Antibody substitutions against a PqqD family protein

The target is a PqqD family protein from unclassified Candidatus Tectomicrobia.

Target sequence (residues cited without a prefix): MSDPDREKPRTRGEVLCREVDDGFILYDPLTEKVHSLNSSAAYVWDCLDGRLSLAEIAESMQAFPGAGGRDLLRDVLDAVEGFRREGLLLPPDGEAAQRPG

Starting antibody Fv (heavy chain H: and light chain L:, each numbered sequentially): VH: QVQLQQPGAELVKPGTSMKLSCKASGYTFTSGYIHWVKQRPGQGLEWIGMIRPDTDFIKYNENFKSKATLTVDKSSSTAYMQFSSLTSEDSAVYYCVREEFEPPMFIYWLDYWGQGTTLTVSS VL: DIVLTQSPASLAVSLGQRATISCRASESVTYRGDIFMHWYQQKPGQPPKLLIFRGSNLNSGIPVRFSGSGSRTDFTLTINPVEADDVATYYCHQNYDSPQTFGSGTKLEIK

In silico complex, binder last:
């Protein structure tokens, strides 16, 4: 990711998120894939509305169980990169449709 | 295959400092934290701390903050734990441990342990 | 610090029978379905070996006769049936809060 203070990613609107007994799932109707999320990854997912930077998301997670003593910004960056790799995020604003392979 | 290579034994005098090594291979060294764990006979296991090799971010158990310093050398894929001013209470087996995680947030577990270094602090 | 209390401290079980080892956490180590409790086996002269992660997930290469269950504060490791190779000390481990802590261990013997 380029700049965690400036990048404000947004999820694709057609991806469905549902809480289940053991966490959360995302269903992507375009790929027909189901993705399992733990509660911290689901929180990050819910924050990806185009309004918050990755640094702001990481700061908001400071009080989560299991977060203590971890590099939270790095964890948020890794989670968002995972979402991007799965095609779950909108392209950044102003980017052309052209992508490298 | 994953390997965490540690020296089998180290014998040192009280009052000295010592650096224990943990050489990683068989996986991407920078992908997750390396943890250190102490085991004295009859005492079970004590978590010392963890370090993230790609950022040098460190978290210590408060009880070890003044005793141990964690470092990494990314070019050699080696983690180190350095002791200050050793005493007989530091005699123990010390493990370096790799974490595995899924997804990348703070859900992780300690999936591969080095063989441990038996440190003996004796005059 | 979260204290993990294992019981019993030692256990003697006949070959082919069930062994049950308990771990109680001083506070919940479960959050919204995520479990921060793990189990290790340690034989003399060897490092600990991961058996169960996240409460009930069997680690790769571990026989299915090992299982984990529980939530919140009360966790159980079950070995059924017990085999001679299972003579070891078993530890529970939490990483819900810092510092991470381990239980005091349960030594399993064959009687």
């Amino acid at each position: 990711m380029s700049d965690p203070d400036r990048e404000k990613p947004r999820t694709r609107g057609e991806v469905l998120c549902r809480e289940v007994d053991d966490g959360f799932i995302l269903y992507d109707p375009l790929t027909e894939k189901v993705h399992s999320l733990n509660s911290s990854a689901a929180y990050v997912w819910d924050c990806l509305d185009g309004r918050l930077s990755l640094a702001e998301i990481a700061e908001s997670m400071q009080a989560f169980p299991g977060a203590g003593g971890r590099d939270l910004l790095r964890d948020v960056l890794d989670a968002v990169e995972g979402f991007r790799r799965e095609g779950l995020l909108l392209p950044p604003d102003g980017e052309a449709a052209q992508r490298p392979g | 295959q994953v390997q965490l290579q540690q020296p089998g034994a180290e014998l040192v005098k009280p009052g000295t400092s010592m650096k224990l090594s943990c050489k990683a291979s068989g996986y991407t060294f920078t992908s997750g934290y390396i943890h250190w764990v102490k085991q004295r006979p009859g005492q079970g296991l004590e978590w010392i701390g963890m370090i993230r090799p790609d950022t040098d971010f460190i978290k210590y158990n408060e009880n070890f903050k003044s005793k141990a310093t964690l470092t990494v050398d990314k070019s050699s894929s080696t983690a180190y734990m350095q002791f200050s001013s050793l005493t007989s209470e530091d005699s123990a087996v010390y493990y370096c441990v790799r974490e595995e995680f899924e997804p990348p947030m703070f859900i992780y577990w300690l999936d591969y342990w080095g063989q441990g270094t038996t440190l003996t602090v004796s005059s | 610090d979260i204290v993990l209390t294992q019981s019993p401290a030692s256990l003697a079980v006949s070959l082919g029978q069930r062994a049950t080892i308990s771990c109680r956490a001083s506070e919940s180590v479960t959050y919204r379905g995520d479990i921060f409790m793990h189990w290790y086996q340690q034989k003399p002269g060897q490092p600990p070996k991961l058996l169960i992660f996240r409460g009930s997930n069997l680690n790769s290469g571990i026989p299915v006769r090992f299982s984990g269950s529980g939530s919140r504060t009360d966790f159980t490791l079950t070995i059924n049936p017990v085999e001679a190779d299972d003579v070891a000390t078993y530890y529970c481990h939490q990483n819900y809060d810092s510092p991470q802590t381990f239980g005091s261990g349960t030594k399993l013997e064959i009687k």

Every structure and outcome here comes from computational prediction, not from measurement.

1. With the starting design as the reference, what does L:Met37Leu/L:Ser98Thr do, given that L:Met37 has no stable target contact and L:Ser98 only grazes Gly68? Result: Predicted binding is about the same, so the reference stays. L:Leu37 remains out of contact, while L:Thr98 hydrogen-bonds to the Gly68 backbone, apparently to little benefit.

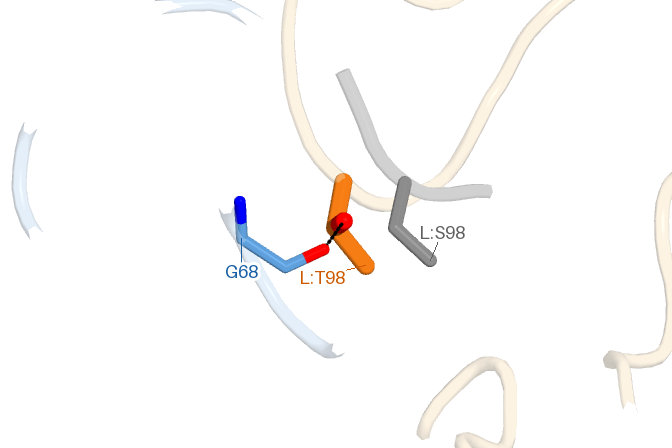
L:Ser98Thr beside Gly68, with the old side chain gray, the new one orange and the target blue. Only one of the repeated predictions is pictured each time, with dashes for its possible hydrogen bonds; a bond that most other predictions lack is treated as absent in the text.

2. H:Phe101, in the third heavy-chain loop, makes no consistent contact with the target. Does H:Phe101Gly matter? Result: The modelled interaction is essentially unchanged, and the candidate is set aside. Glycine makes no contact either, suggesting that the ring is dispensable in this pose.

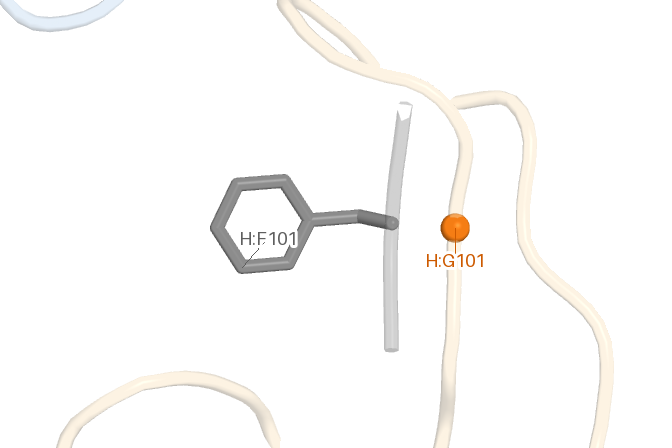
H:Phe101Gly, with no target residue near enough to draw.

3. L:Tyr31 rests against Ser39, Phe64 and Pro65. How does L:Tyr31Asp fare? Result: By the model, the candidate is about as likely to bind as the reference, which stays. Aspartate retains only the Pro65 contact, and H:Met105 and H:Ile107 lose some packing, so the ring seems to contribute less than its contacts imply.

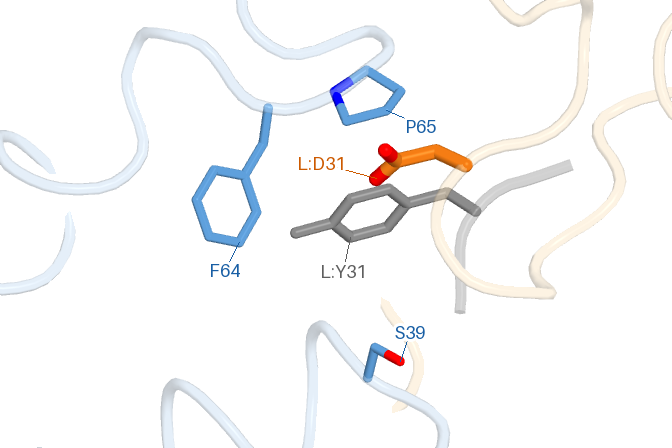
L:Tyr31Asp with Ser39, Phe64 and Pro65.

4. H:Tyr108 lies against Arg70. What happens when H:Tyr108Phe removes its hydroxyl? Result: Predicted binding holds level, and tyrosine is retained. Phenylalanine still meets Arg70, and H:Arg52 adds contact with Asp71. The hydroxyl appears unnecessary here.

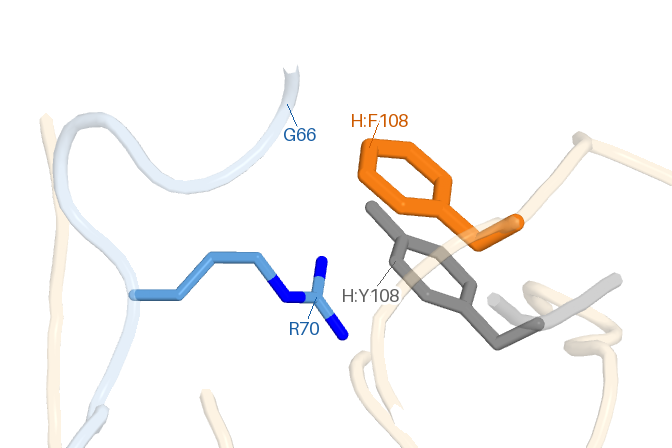
H:Tyr108Phe with Gly66 and Arg70.

5. What follows from H:Tyr108Arg/L:Phe36Leu, which replaces the rings touching Arg70 and Gly66, respectively? Result: The modelled interaction gets far weaker, and the pair is dropped. No reliable pose emerges from which to read new contacts. Arginine may be repelled by Arg70, and leucine may cover Gly66 less well than a flat ring, but the effects cannot be separated.

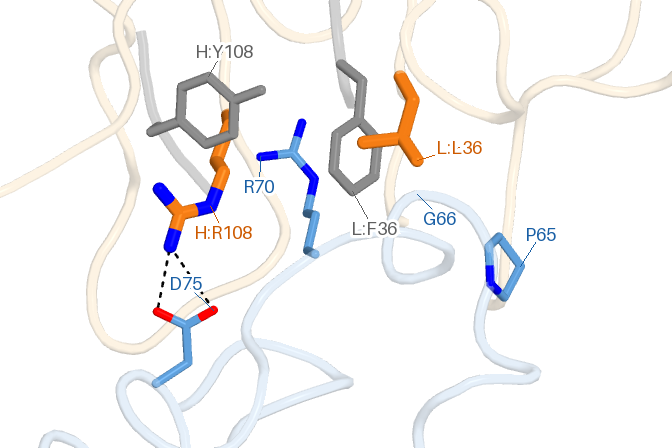
H:Tyr108Arg/L:Phe36Leu with Pro65, Gly66, Arg70 and Asp75.

6. H:Arg52 forms a salt bridge with Asp78 while touching the similarly charged Arg74; L:Tyr96 contacts Pro65 and shares a backbone hydrogen bond with Gly66. What does H:Arg52Ile/L:Tyr96Val do? Result: This candidate is far less likely to bind, by the model, and is discarded. Its placement on the target is uncertain. Losing the salt bridge, the ring against Pro65, or both could be responsible.

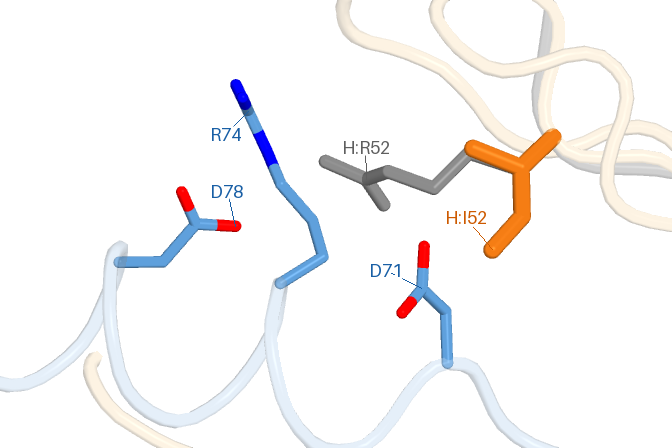
H:Arg52Ile laid onto the earlier design's pose, with Asp71, Arg74 and Asp78.

7. H:Thr55 hydrogen-bonds to Asp71, while L:Arg32 forms a salt bridge with Glu19 and leans on Phe24. How does H:Thr55Ser/L:Arg32Pro compare? Result: Predicted binding is stronger, and this becomes the reference. Serine keeps the Asp71 bond, and the proline backbone hydrogen-bonds to Ser39. The pose shifts, bringing H:Tyr33 into a hydrogen bond with Asp75 while H:Pro104 and H:Met105 lose some packing. Proline may stiffen its loop in a useful shape, but neither substitution can be credited alone.

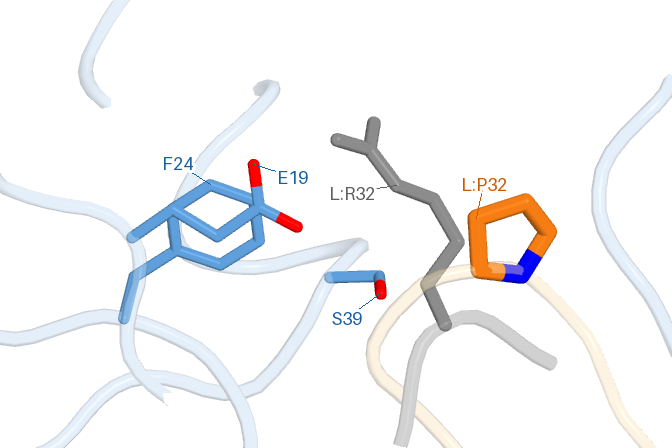
L:Arg32Pro with Glu19, Phe24 and Ser39.

8. H:Phe57, in the second heavy-chain loop, lies across Gly69, Arg70 and Asp71. What is the effect of H:Phe57Asn? Result: The modelled interaction gets stronger, making this the new reference. Asparagine hydrogen-bonds to the Gly69 backbone and still touches Asp71. Nearby, H:Arg52 gains a bond to the Asp71 backbone, and H:Phe101 reaches Asp75 as H:Tyr33 loses it. A small amide probably suits this polar target loop better than a hydrophobic ring.

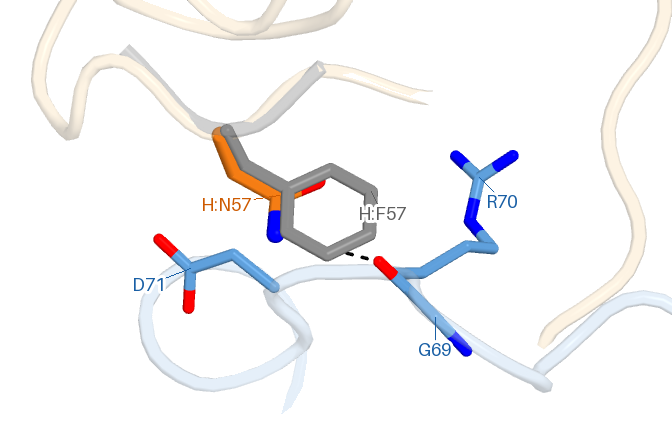
H:Phe57Asn with Gly69, Arg70 and Asp71, the old binder laid onto the new pose.

9. H:Pro103 now touches Asp78, and L:Tyr96 still engages Pro65 and Gly66. What does H:Pro103Leu/L:Tyr96His bring? Result: Predicted binding is much weaker, so the reference stands. Both new residues keep those contacts, which therefore do not explain the drop. Elsewhere, H:Phe101 loses its packing with Asp75 and H:Tyr108 its hydrogen bond to it. An altered loop shape is possible, though either substitution could be at fault.

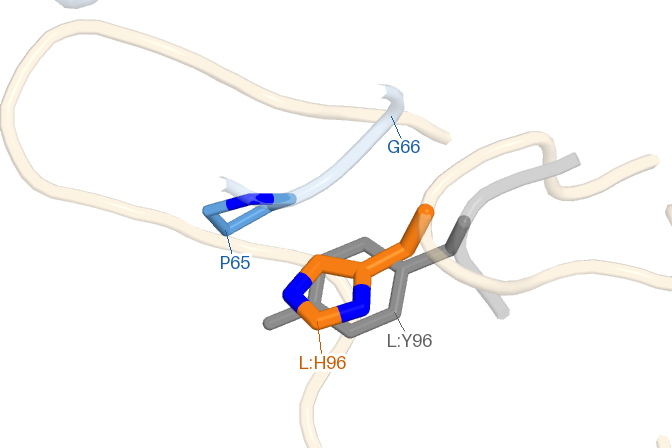
L:Tyr96His with Pro65 and Gly66.

10. How does L:Tyr31Pro fare, replacing the ring that meets Ser39, Phe64 and Pro65? Result: By the model, the candidate is less likely to bind, and it is not kept. Proline touches only Pro65, and the hydrogen bonds from H:Phe106 to Ser40 and H:Tyr108 to Asp75 disappear. Aspartate shed the same ring contacts harmlessly in the starting design, so proline's backbone constraint is the likelier cause.

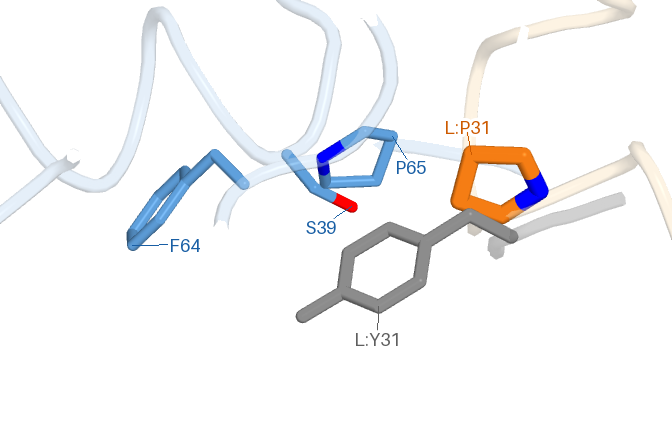
L:Tyr31Pro with Ser39, Phe64 and Pro65.

11. H:Arg52, though close to the positive Arg70, now forms a salt bridge with Asp75, bonds to the Asp71 backbone and touches Arg74. What happens with H:Arg52Pro? Result: The modelled interaction gets much weaker, and arginine stays. Proline makes no lasting target contact, and H:Pro103 and H:Tyr108 lose their contacts with Asp78 and Asp75, respectively. Charge pairing with this target helix probably matters, although proline may also distort the binder's loop.

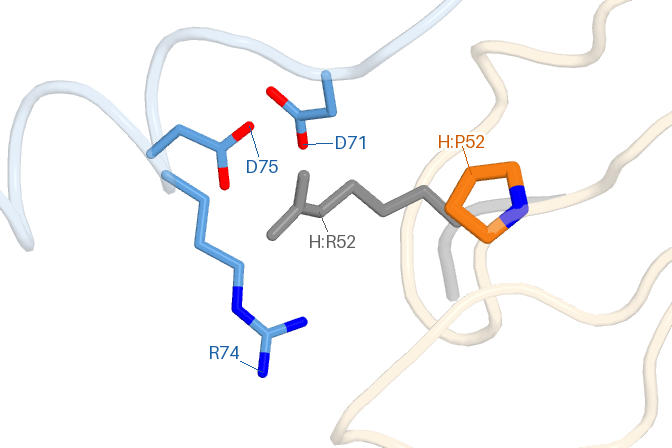
H:Arg52Pro with Asp71, Arg74 and Asp75.

12. What if L:Tyr31Ser puts a small polar residue where the ring contacts Ser39, Phe64 and Pro65? Result: Predicted binding hardly changes, leaving the reference in place. Serine only brushes Pro65, and L:Pro32 loses its bond to Ser39. This supports the inference that the position can spare its ring but is poorly suited to proline.

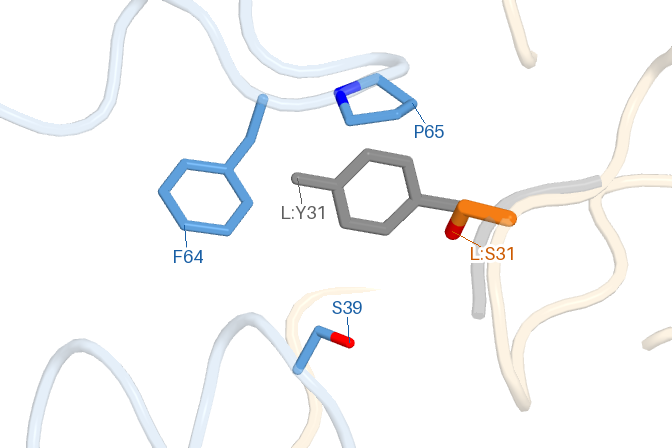
L:Tyr31Ser with Ser39, Phe64 and Pro65.

13. H:Pro104 nestles against Ala41, Ala79 and Phe83, while L:Asp34 touches and hydrogen-bonds to Asn38. How does H:Pro104Val/L:Asp34Lys compare? Result: The model makes this candidate far less likely to bind, and it is rejected. In a shifted pose, valine only skims Asn38 and Ser39, lysine scarcely reaches Ser39, and H:Asp54 loses its salt bridge with Arg74. The charge reversal, the lost nonpolar packing, or both may be the cause.

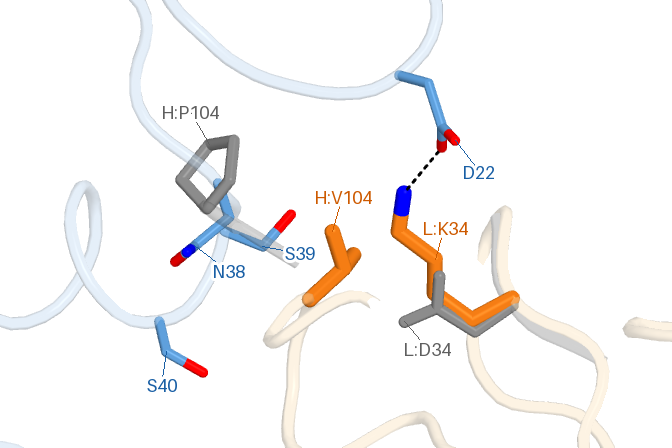
H:Pro104Val/L:Asp34Lys with Asp22, Asn38, Ser39 and Ser40, the old binder laid onto the new pose.

14. What does H:Pro104Arg alone do at the patch formed by Ala41, Ala79 and Phe83? Result: The modelled interaction stays about level, and the reference is unchanged. Arginine makes glancing contact with Ser36, Leu37, Ala41 and Glu86, while new backbone bonds from H:Met105 and H:Phe106 to Asn38 may compensate for lost packing. Proline thus seems replaceable, which casts suspicion on L:Asp34Lys in the previous candidate without clearing valine.

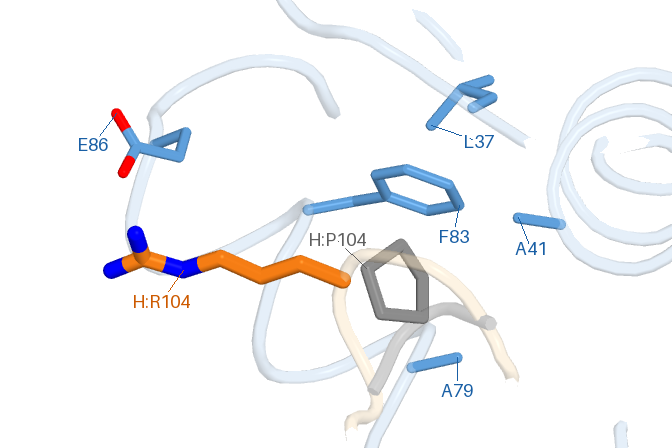
H:Pro104Arg with Leu37, Ala41, Ala79, Phe83 and Glu86.

15. H:Tyr108 now lies against Arg70 and Asp75, hydrogen-bonding to the latter. What is the effect of H:Tyr108Asp? Result: Predicted binding is stronger, and the candidate becomes the reference. Aspartate hydrogen-bonds to Asn38 instead. H:Tyr33 regains Asp75 and H:Arg52 its salt bridge with Asp78, while H:Asn57 loses its Gly69 bond. The short polar side chain may let neighboring loops settle more favorably, consistent with the lack of gain from the bulky phenylalanine.

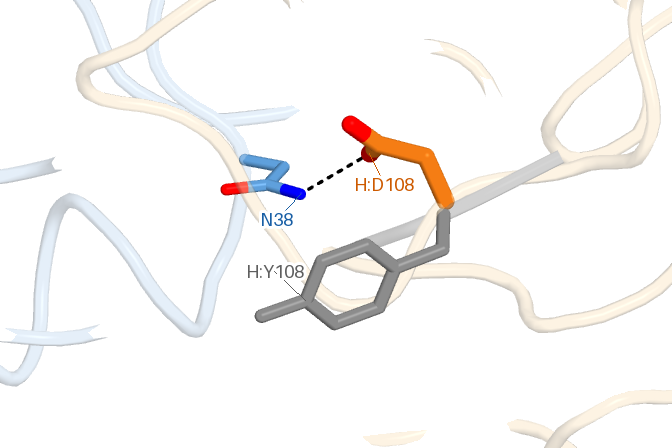
H:Tyr108Asp with Asn38, the old binder laid onto the new pose.

The best design overall carries H:Thr55Ser/H:Phe57Asn/H:Tyr108Asp/L:Arg32Pro. Its interface is confidently modelled, and its predicted binding is far stronger than the starting design's.

Final sequence: VH: QVQLQQPGAELVKPGTSMKLSCKASGYTFTSGYIHWVKQRPGQGLEWIGMIRPDSDNIKYNENFKSKATLTVDKSSSTAYMQFSSLTSEDSAVYYCVREEFEPPMFIDWLDYWGQGTTLTVSS VL: DIVLTQSPASLAVSLGQRATISCRASESVTYPGDIFMHWYQQKPGQPPKLLIFRGSNLNSGIPVRFSGSGSRTDFTLTINPVEADDVATYYCHQNYDSPQTFGSGTKLEIK

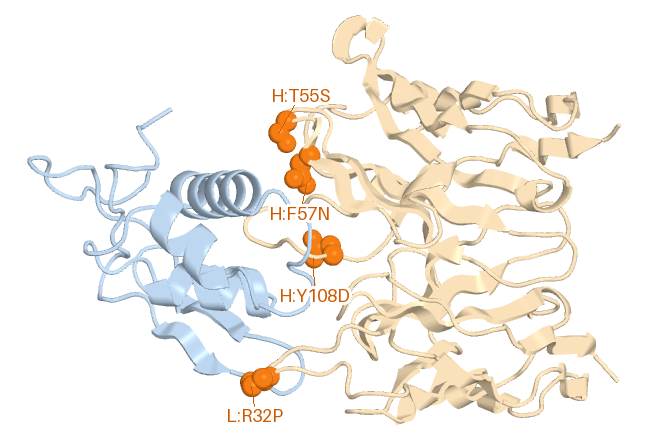
The whole final complex, with the target pale blue, the binder pale orange and side chains that differ from the start as orange spheres.

Against this target, the predictions favor polar and charged partners along Gly69 to Asp78: arginine at H:52 for Asp75 and Asp78, and small hydrogen-bonding residues at H:55 and H:57 for Asp71. They also favor aspartate at H:108 for Asn38, and proline at L:32, though it was tested only together with H:Ser55. In the final model, H:Glu99 pairs with Arg70, H:Tyr33 bonds to Asp75, and H:Phe106 covers the nonpolar Val44, Met61 and Ala79, but these binder positions were never varied.

The predictions tolerate small polar residues at L:31 and arginine at H:104, but disfavor proline at L:31 or H:52. Less certainly, because the evidence comes from paired substitutions, they favor keeping H:Pro103 and the rings of L:Phe36 and L:Tyr96 near Pro65, and avoiding valine at H:104 and positive charge at H:108 or L:34.